The target is a bacterial DUF2000 domain-containing protein: MNEEKKCVMVIDENLPLGLIANTAAILGNTMGSHYPDLVGADVSDKEGNEHMGIISIPIPILKGNKDVLMDLINKLSDEKYKDIVVADFSDVAQSCNIYDEYIEKISKVNLGEMNYFGLALYGNKKLINKLTGSMGLLR

The starting design is a 65-residue minibinder: MDLEALYKFYLLQMDINDEEYFEQIKAALGGEEADKIIAEEGEDAFWDKVEEMVDEYEAALAAAQ

Predicted structure:
């Protein structure tokens, strides 16, 4: 049940536009797959054409950078954020052609050794707001 | 301090992170005072204060019914 939950993405604004879009797409797919209740039912238009259901809540995409993303990763290790769902996409993931490569590469690095392209955060609205409420939309 | 404006823009910011809404929240708290809290005590302390004031305002609205 949804008890005032919020989902945001924070994406490095300095990335090329295509990589920003791809990062958001990957994070959105990850979130929708793990939390399918976020996706609404299929709908019909006035002529009866069926349209696939889409995300049922807003997902603000916020301006980040390399340092902002690292700061968030460090803050999220705090016990008070243990229930915040975190999905990441990074240079480690982007550098891989197949998932088995990603498994091997990521097993050899610590959180602080990755260059994050983006994060998706999902959880209690007030906690998400404490982490991201001062950030603005990516434009 | 404008509690009605604070409440309005807090609710909007909770849905969508708009820079204008954040600036309006700060303005409702006194602008310069809000910037000082953020700089000296951090964003966590700032949002704790905002949430306390929002909770008090909500309680006052409920009591007025």
């Amino acid at each position: 049940m949804n008890e005032e939950k919020k989902c945001v993405m924070v994406i490095d604004e300095n990335l090329p536009l295509g990589l920003i879009a791809n990062t958001a797409a990957i994070l959105g797919n990850t979130m929708g797959s793990h939390y399918p209740d976020l996706v609404g039912a299929d709908v019909s238009d006035k002529e009866g054409n069926e349209h696939m259901g889409i995300i049922s809540i807003p997902i603000p995409i916020l301006k980040g950078n390399k340092d902002v993303l690292m700061d968030l990763i460090n803050k999220l290790s705090d016990e008070k954020y243990k229930d915040i769902v975190v999905a990441d996409f990074s240079d480690v993931a982007q550098s891989c052609n197949i998932y088995d490569e990603y498994i091997e590469k990521i097993s050899k690095v610590n959180l602080g050794e990755m260059n994050y392209f983006g994060l998706a955060l999902y959880g209690n609205k007030k906690l998400i707001n404490k982490l991201t409420g001062s950030m603005g939309l990516l434009r | 301090m404008d509690l009605e404006a604070l409440y309005k823009f807090y609710l909007l910011q909770m849905d969508i992170n708009d820079e204008e809404y954040f600036e309006q929240i700060k303005a409702a708290l006194g602008g310069e005072e809000a910037d000082k809290i953020i700089a000296e005590e951090g964003e966590d302390a700032f949002w704790d204060k905002v949430e306390e004031m929002v909770d008090e305002y909500e309680a006052a609205l409920a009591a007025a019914q």

The site combines a lysine-rich target helix (Lys125, Lys126, Lys130), the loop after it (Gly133 to Leu137), and neighbors including Lys6, Leu62 and Lys80. The binder meets it with helix 4 and the stretch joining helices 1 and 2. Every structure and outcome here is a model's prediction, plausible but untested by experiment.

Which binds more tightly, the W47N design or the starting one? The starting one, the model predicts. The binder's Trp47, on helix 4, rests against the target's Asn129, Lys130 and Gly133 and hydrogen-bonds to Ser134. With asparagine, no reliable pose emerges, probably because it cannot replace the ring's broad surface.

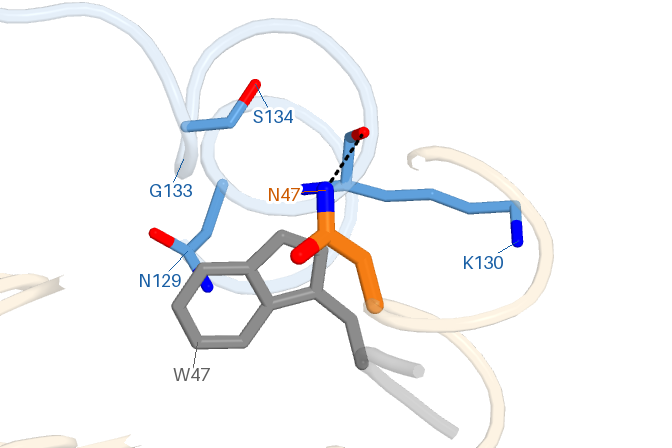
W47N near the target's Asn129, Lys130, Gly133 and Ser134, with the old side chain gray, the new one orange and target residues blue. Only one of the repeated predictions is pictured each time, with dashes for its possible hydrogen bonds; the discussion ignores those that don't recur across predictions.

Will N17H let the binder engage the target more strongly? Yes, it is predicted to, and it becomes the incumbent. In the binder's loop, Asn17 hydrogen-bonds to the target's Lys6 and the backbone of Thr132 and Leu137. Histidine keeps the Lys6 bond, trades the others for one to the Met135 backbone, and extends the packing from Leu62 to Lys6, Pro60, Thr132 and Gly133. A polar ring seems to fill this pocket better.

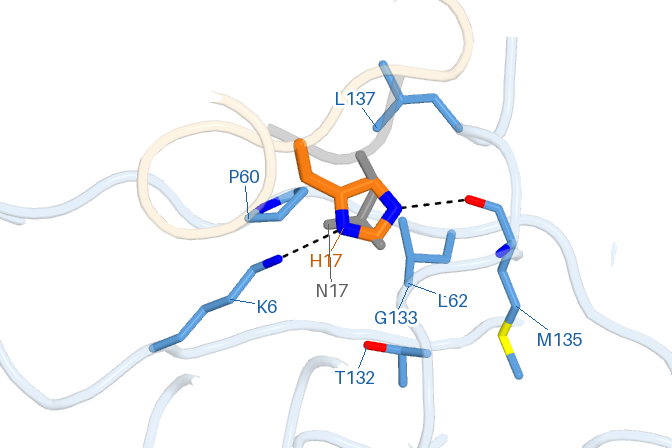
N17H among the target's Lys6, Pro60, Leu62, Thr132, Gly133 and Met135.

Should Q13L+D44E be avoided? No, the pair boosts predicted binding and is kept. On binder helix 1, Leu13 packs against the target's Gly133, where glutamine made a hydrogen bond. On helix 4, the longer Glu44 retains aspartate's salt bridge to the target's Lys80, adds a hydrogen bond to Tyr81, and lies against Lys75 and Lys130. Either swap could be responsible.

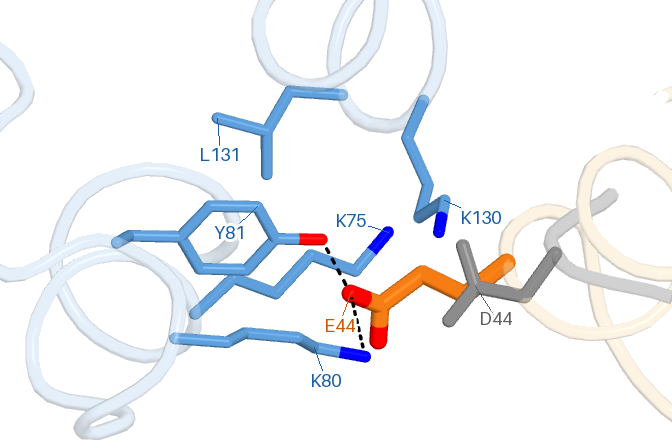
D44E beside the target's Lys75, Lys80, Tyr81 and Lys130.

Does I16Y+E19D+E43H+E51D improve affinity? Yes, computed affinity rises, and all four swaps carry forward. Binder position 16 has no steady contact before or after. Asp19, on helix 2, preserves glutamate's links to the target's Gly136, Leu137 and Arg139. On helix 4, His43 adds packing to an existing hydrogen bond with the target's Ser134, while Asp51 gives up a salt bridge to Lys130. No single swap can take the credit.

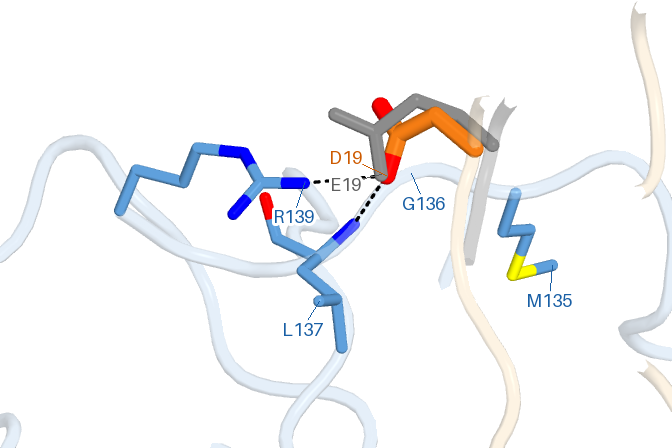
E19D beside the target's Gly136, Leu137 and Arg139.

After W47P, how well does the binder bind? Probably far less well, and the model cannot place it with confidence. Proline removes the ring that covers the target's Lys130 and Gly133, along with its hydrogen bond to Ser134, and may also distort binder helix 4.

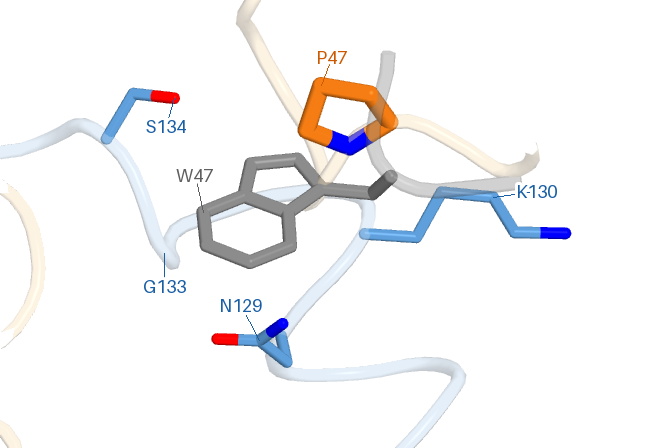
W47P laid onto the earlier design's pose, near the target's Asn129, Lys130, Gly133 and Ser134.

Between V54A and the incumbent, which holds the target more tightly? V54A is predicted to, and takes over. Neither valine nor alanine at this helix 4 position steadily touches the target, so any effect is presumably indirect. Elsewhere, the binder's Leu13 shifts from the target's Gly133 to Asn129, and the binder's Tyr16 gains a backbone hydrogen bond to Lys6. The smaller side chain may let the helices settle differently.

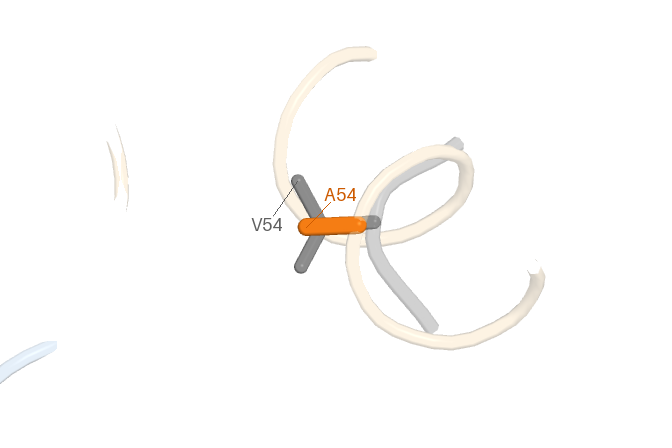
V54A, with no target residue close enough to draw.

Will E44L strengthen the binder's grip? No, the predicted grip weakens. Leucine still touches the target's Lys130, but loses glutamate's salt bridge to Lys80, hydrogen bond to Tyr81 and packing against Lys75. A greasy side chain looks ill-suited to this positively charged corner.

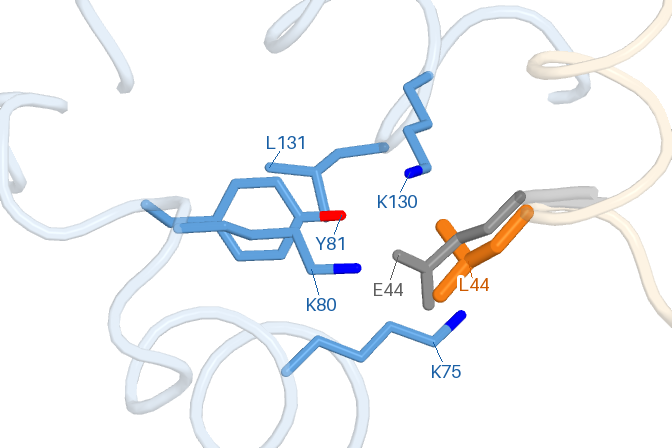
E44L beside the target's Lys75, Lys80, Tyr81 and Lys130.

Is D15L+D19W one to avoid? Yes, modelled binding drops sharply. At the end of binder helix 1, Asp15 pairs with the target's Lys125, whereas leucine only grazes Pro58. Trp19 stays against the target's Gly136 but loses the Arg139 salt bridge and the hydrogen bond to Leu137's backbone. The lost charge pairing is a likely cause, though the blame cannot be divided.

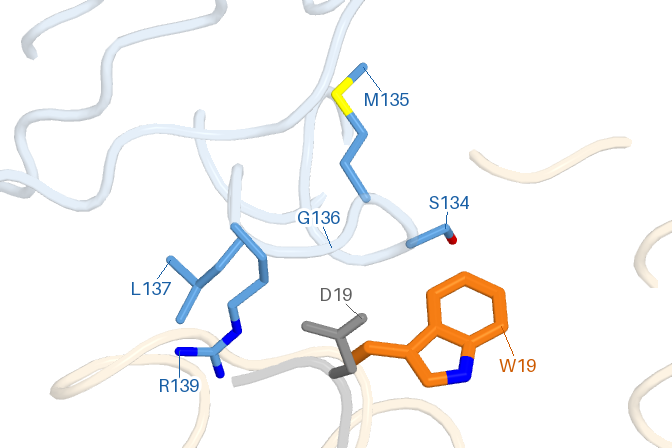
D19W beside the target's Gly136, Leu137 and Arg139.

Does H17M raise affinity? No, predicted affinity falls a long way. Methionine still packs against the target's Pro60 and Leu62 and reaches Lys6 and Thr132, but it leaves Gly133 and Leu137 and drops histidine's hydrogen bond to the Met135 backbone. Hydrophobic bulk alone apparently does not satisfy this pocket.

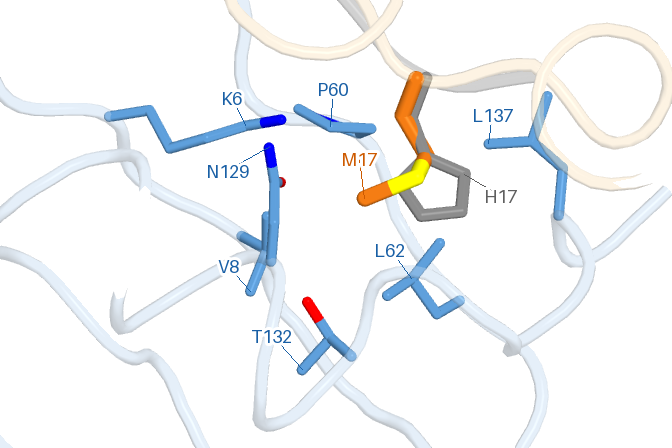
H17M among the target's Lys6, Pro60, Leu62, Thr132 and Leu137.

How does the binder fare after L13D? Probably much worse. The binder's Leu13 lies against the target's Asn129 and makes backbone hydrogen bonds to it and Lys6, while aspartate holds no steady contact. A short, charged side chain may be hard to accommodate here, even with lysines nearby.

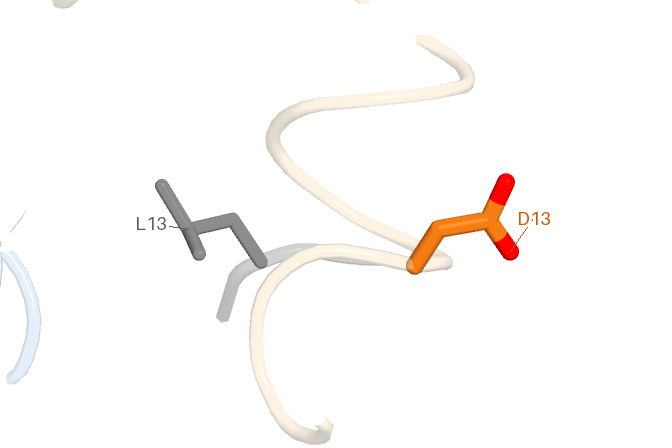
L13D, with the old binder laid onto the new pose and no target residue close enough to draw.

Which is the tighter binder, the D19I design or the incumbent? The incumbent, by prediction. Isoleucine keeps the contact with the target's Gly136 but forfeits aspartate's bonds to Arg139 and the Leu137 backbone. Tryptophan lost the same bonds, and this lone swap suggests that they matter.

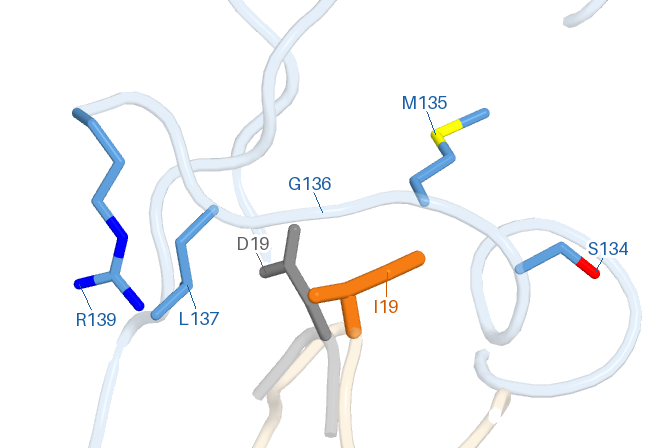
D19I beside the target's Gly136, Leu137 and Arg139.

Will Y16Q+H17F+F22Y+D51P make the binder engage more strongly? No, far less strongly in the model, which finds no trustworthy pose. In the incumbent, Tyr16 touches the target's Pro58, His17 bonds to Met135, Phe22 meets Ser134 and Asp51 meets Lys126. Phenylalanine cannot make histidine's hydrogen bond, and proline may disrupt helix 4, but any of the swaps could contribute.

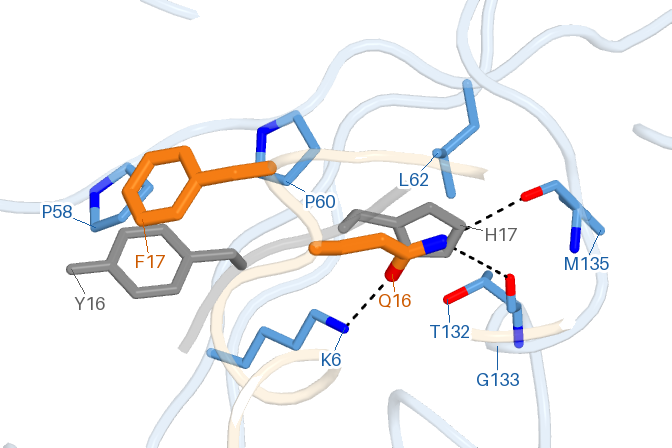
Y16Q and H17F near the target's Lys6, Pro58, Pro60, Leu62 and Met135.

Should we steer clear of W47D+D48Y? Yes, expected binding falls steeply, and the binder's placement becomes uncertain. The swaps remove both the binder's Trp47 ring and Asp48's salt bridge to the target's Lys130. The result fits the other Trp47 replacements, so it says little about Tyr48 alone.

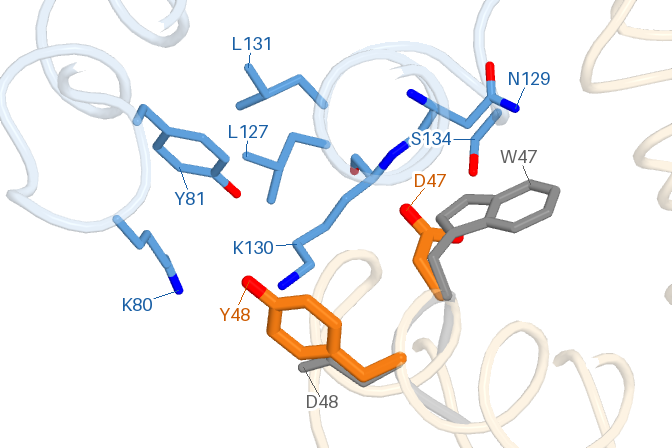
W47D+D48Y laid onto the earlier design's pose, near the target's Lys80, Asn129, Lys130 and Ser134.

Does D51E improve the binder's affinity? No, computed affinity drops. Aspartate rests against the target's Lys126, and the restored glutamate adds a salt bridge to it. Meanwhile, the binder's Leu13 and Tyr16 lose their backbone hydrogen bonds to the target's Asn129 and Lys6, respectively. Those distant losses may outweigh the new bridge, though the local contacts do not explain the drop.

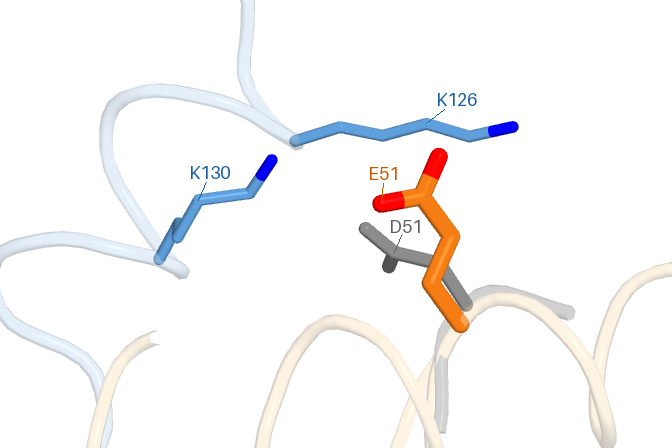
D51E beside the target's Lys126 and Lys130.

With E44T, how well does the binder hold on? Probably less well. Like leucine, threonine touches only the target's Lys130, giving up glutamate's contacts with Lys75, Lys80 and Tyr81. Polarity seems insufficient without the reach and negative charge.

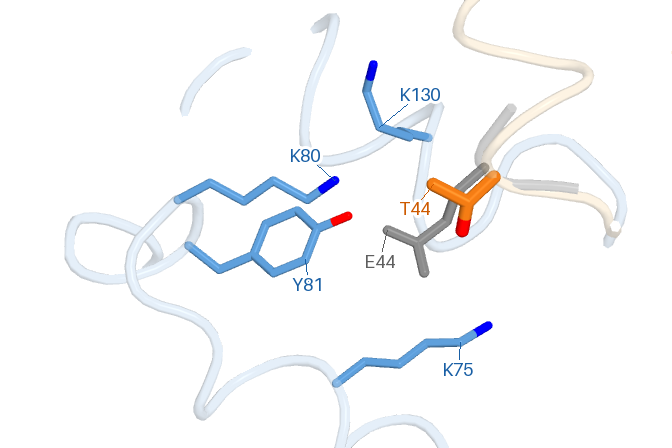
E44T beside the target's Lys75, Lys80, Tyr81 and Lys130.

Set H43K against the incumbent: which binds more tightly? The model favors the incumbent. Lysine packs against and hydrogen-bonds to the target's Ser134 just as histidine does, but the binder's Trp47 loses its own bond to that serine, and Glu44 slips off the target's Lys75. Added positive charge may be unwelcome on this lysine-rich face.

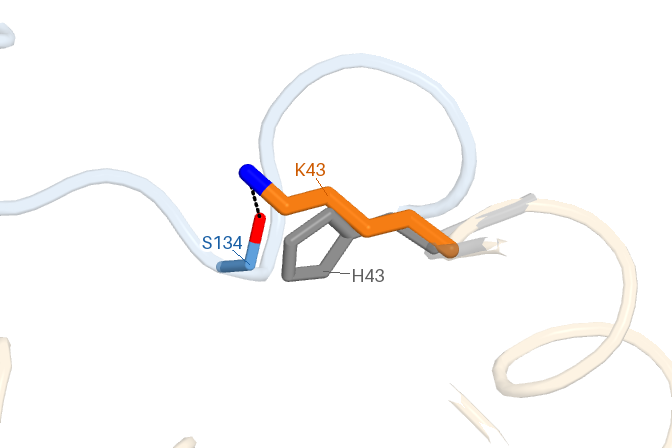
H43K beside the target's Ser134.

Will L13K help the binder engage the target? No, predicted binding is far weaker. Lysine keeps the backbone bond to the target's Lys6 but moves from Asn129 to Gly133, and the binder's Tyr16 loses its bond to Lys6. Since aspartate also fares badly, position 13 appears to prefer an uncharged side chain.

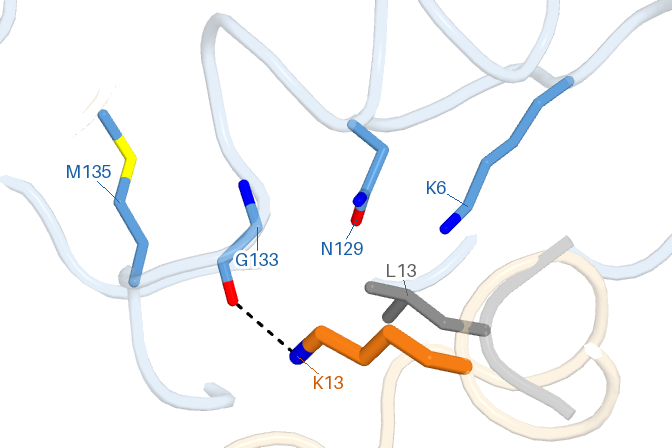
L13K near the target's Lys6, Asn129 and Gly133.

The best design overall carries Q13L+I16Y+N17H+E19D+E43H+D44E+E51D+V54A. It has a confidently modelled interface and is predicted to bind far better than the start: MDLEALYKFYLLLMDYHDDEYFEQIKAALGGEEADKIIAEEGHEAFWDKVDEMADEYEAALAAAQ

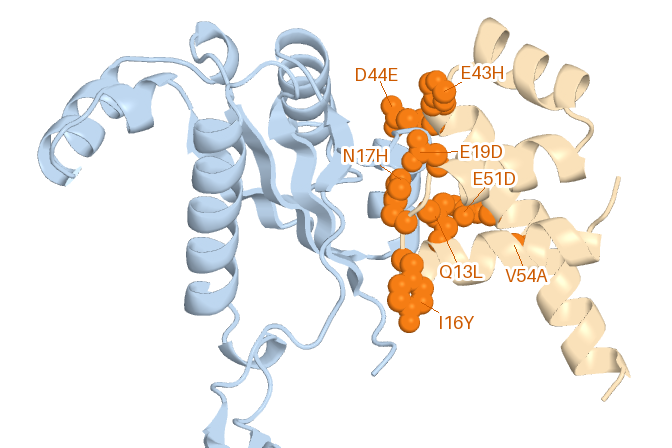
The final complex, with the target pale blue, the binder pale orange and side chains that differ from the start as orange spheres.

So what does this target want? The predictions favor rings at the center of the interface: the binder's Trp47 over the target's Lys130 and Gly133, and His17 packed by Pro60 and Leu62 while hydrogen-bonding to the Met135 backbone. Around them, they favor acids facing the target's positive charges, especially Glu44 at Lys80 and Asp19 at Arg139. The binder's Asp15, Asp18, Asp48 and Asp55 also form salt bridges, though none is tested alone.

The model also prefers leucine at binder position 13 to either charged residue tried, histidine to lysine at 43, aspartate to glutamate at 51, and alanine to valine at 54, away from the target. It disfavors replacing Trp47 with something small, making position 17 purely hydrophobic, and removing the acid at 19 or 44.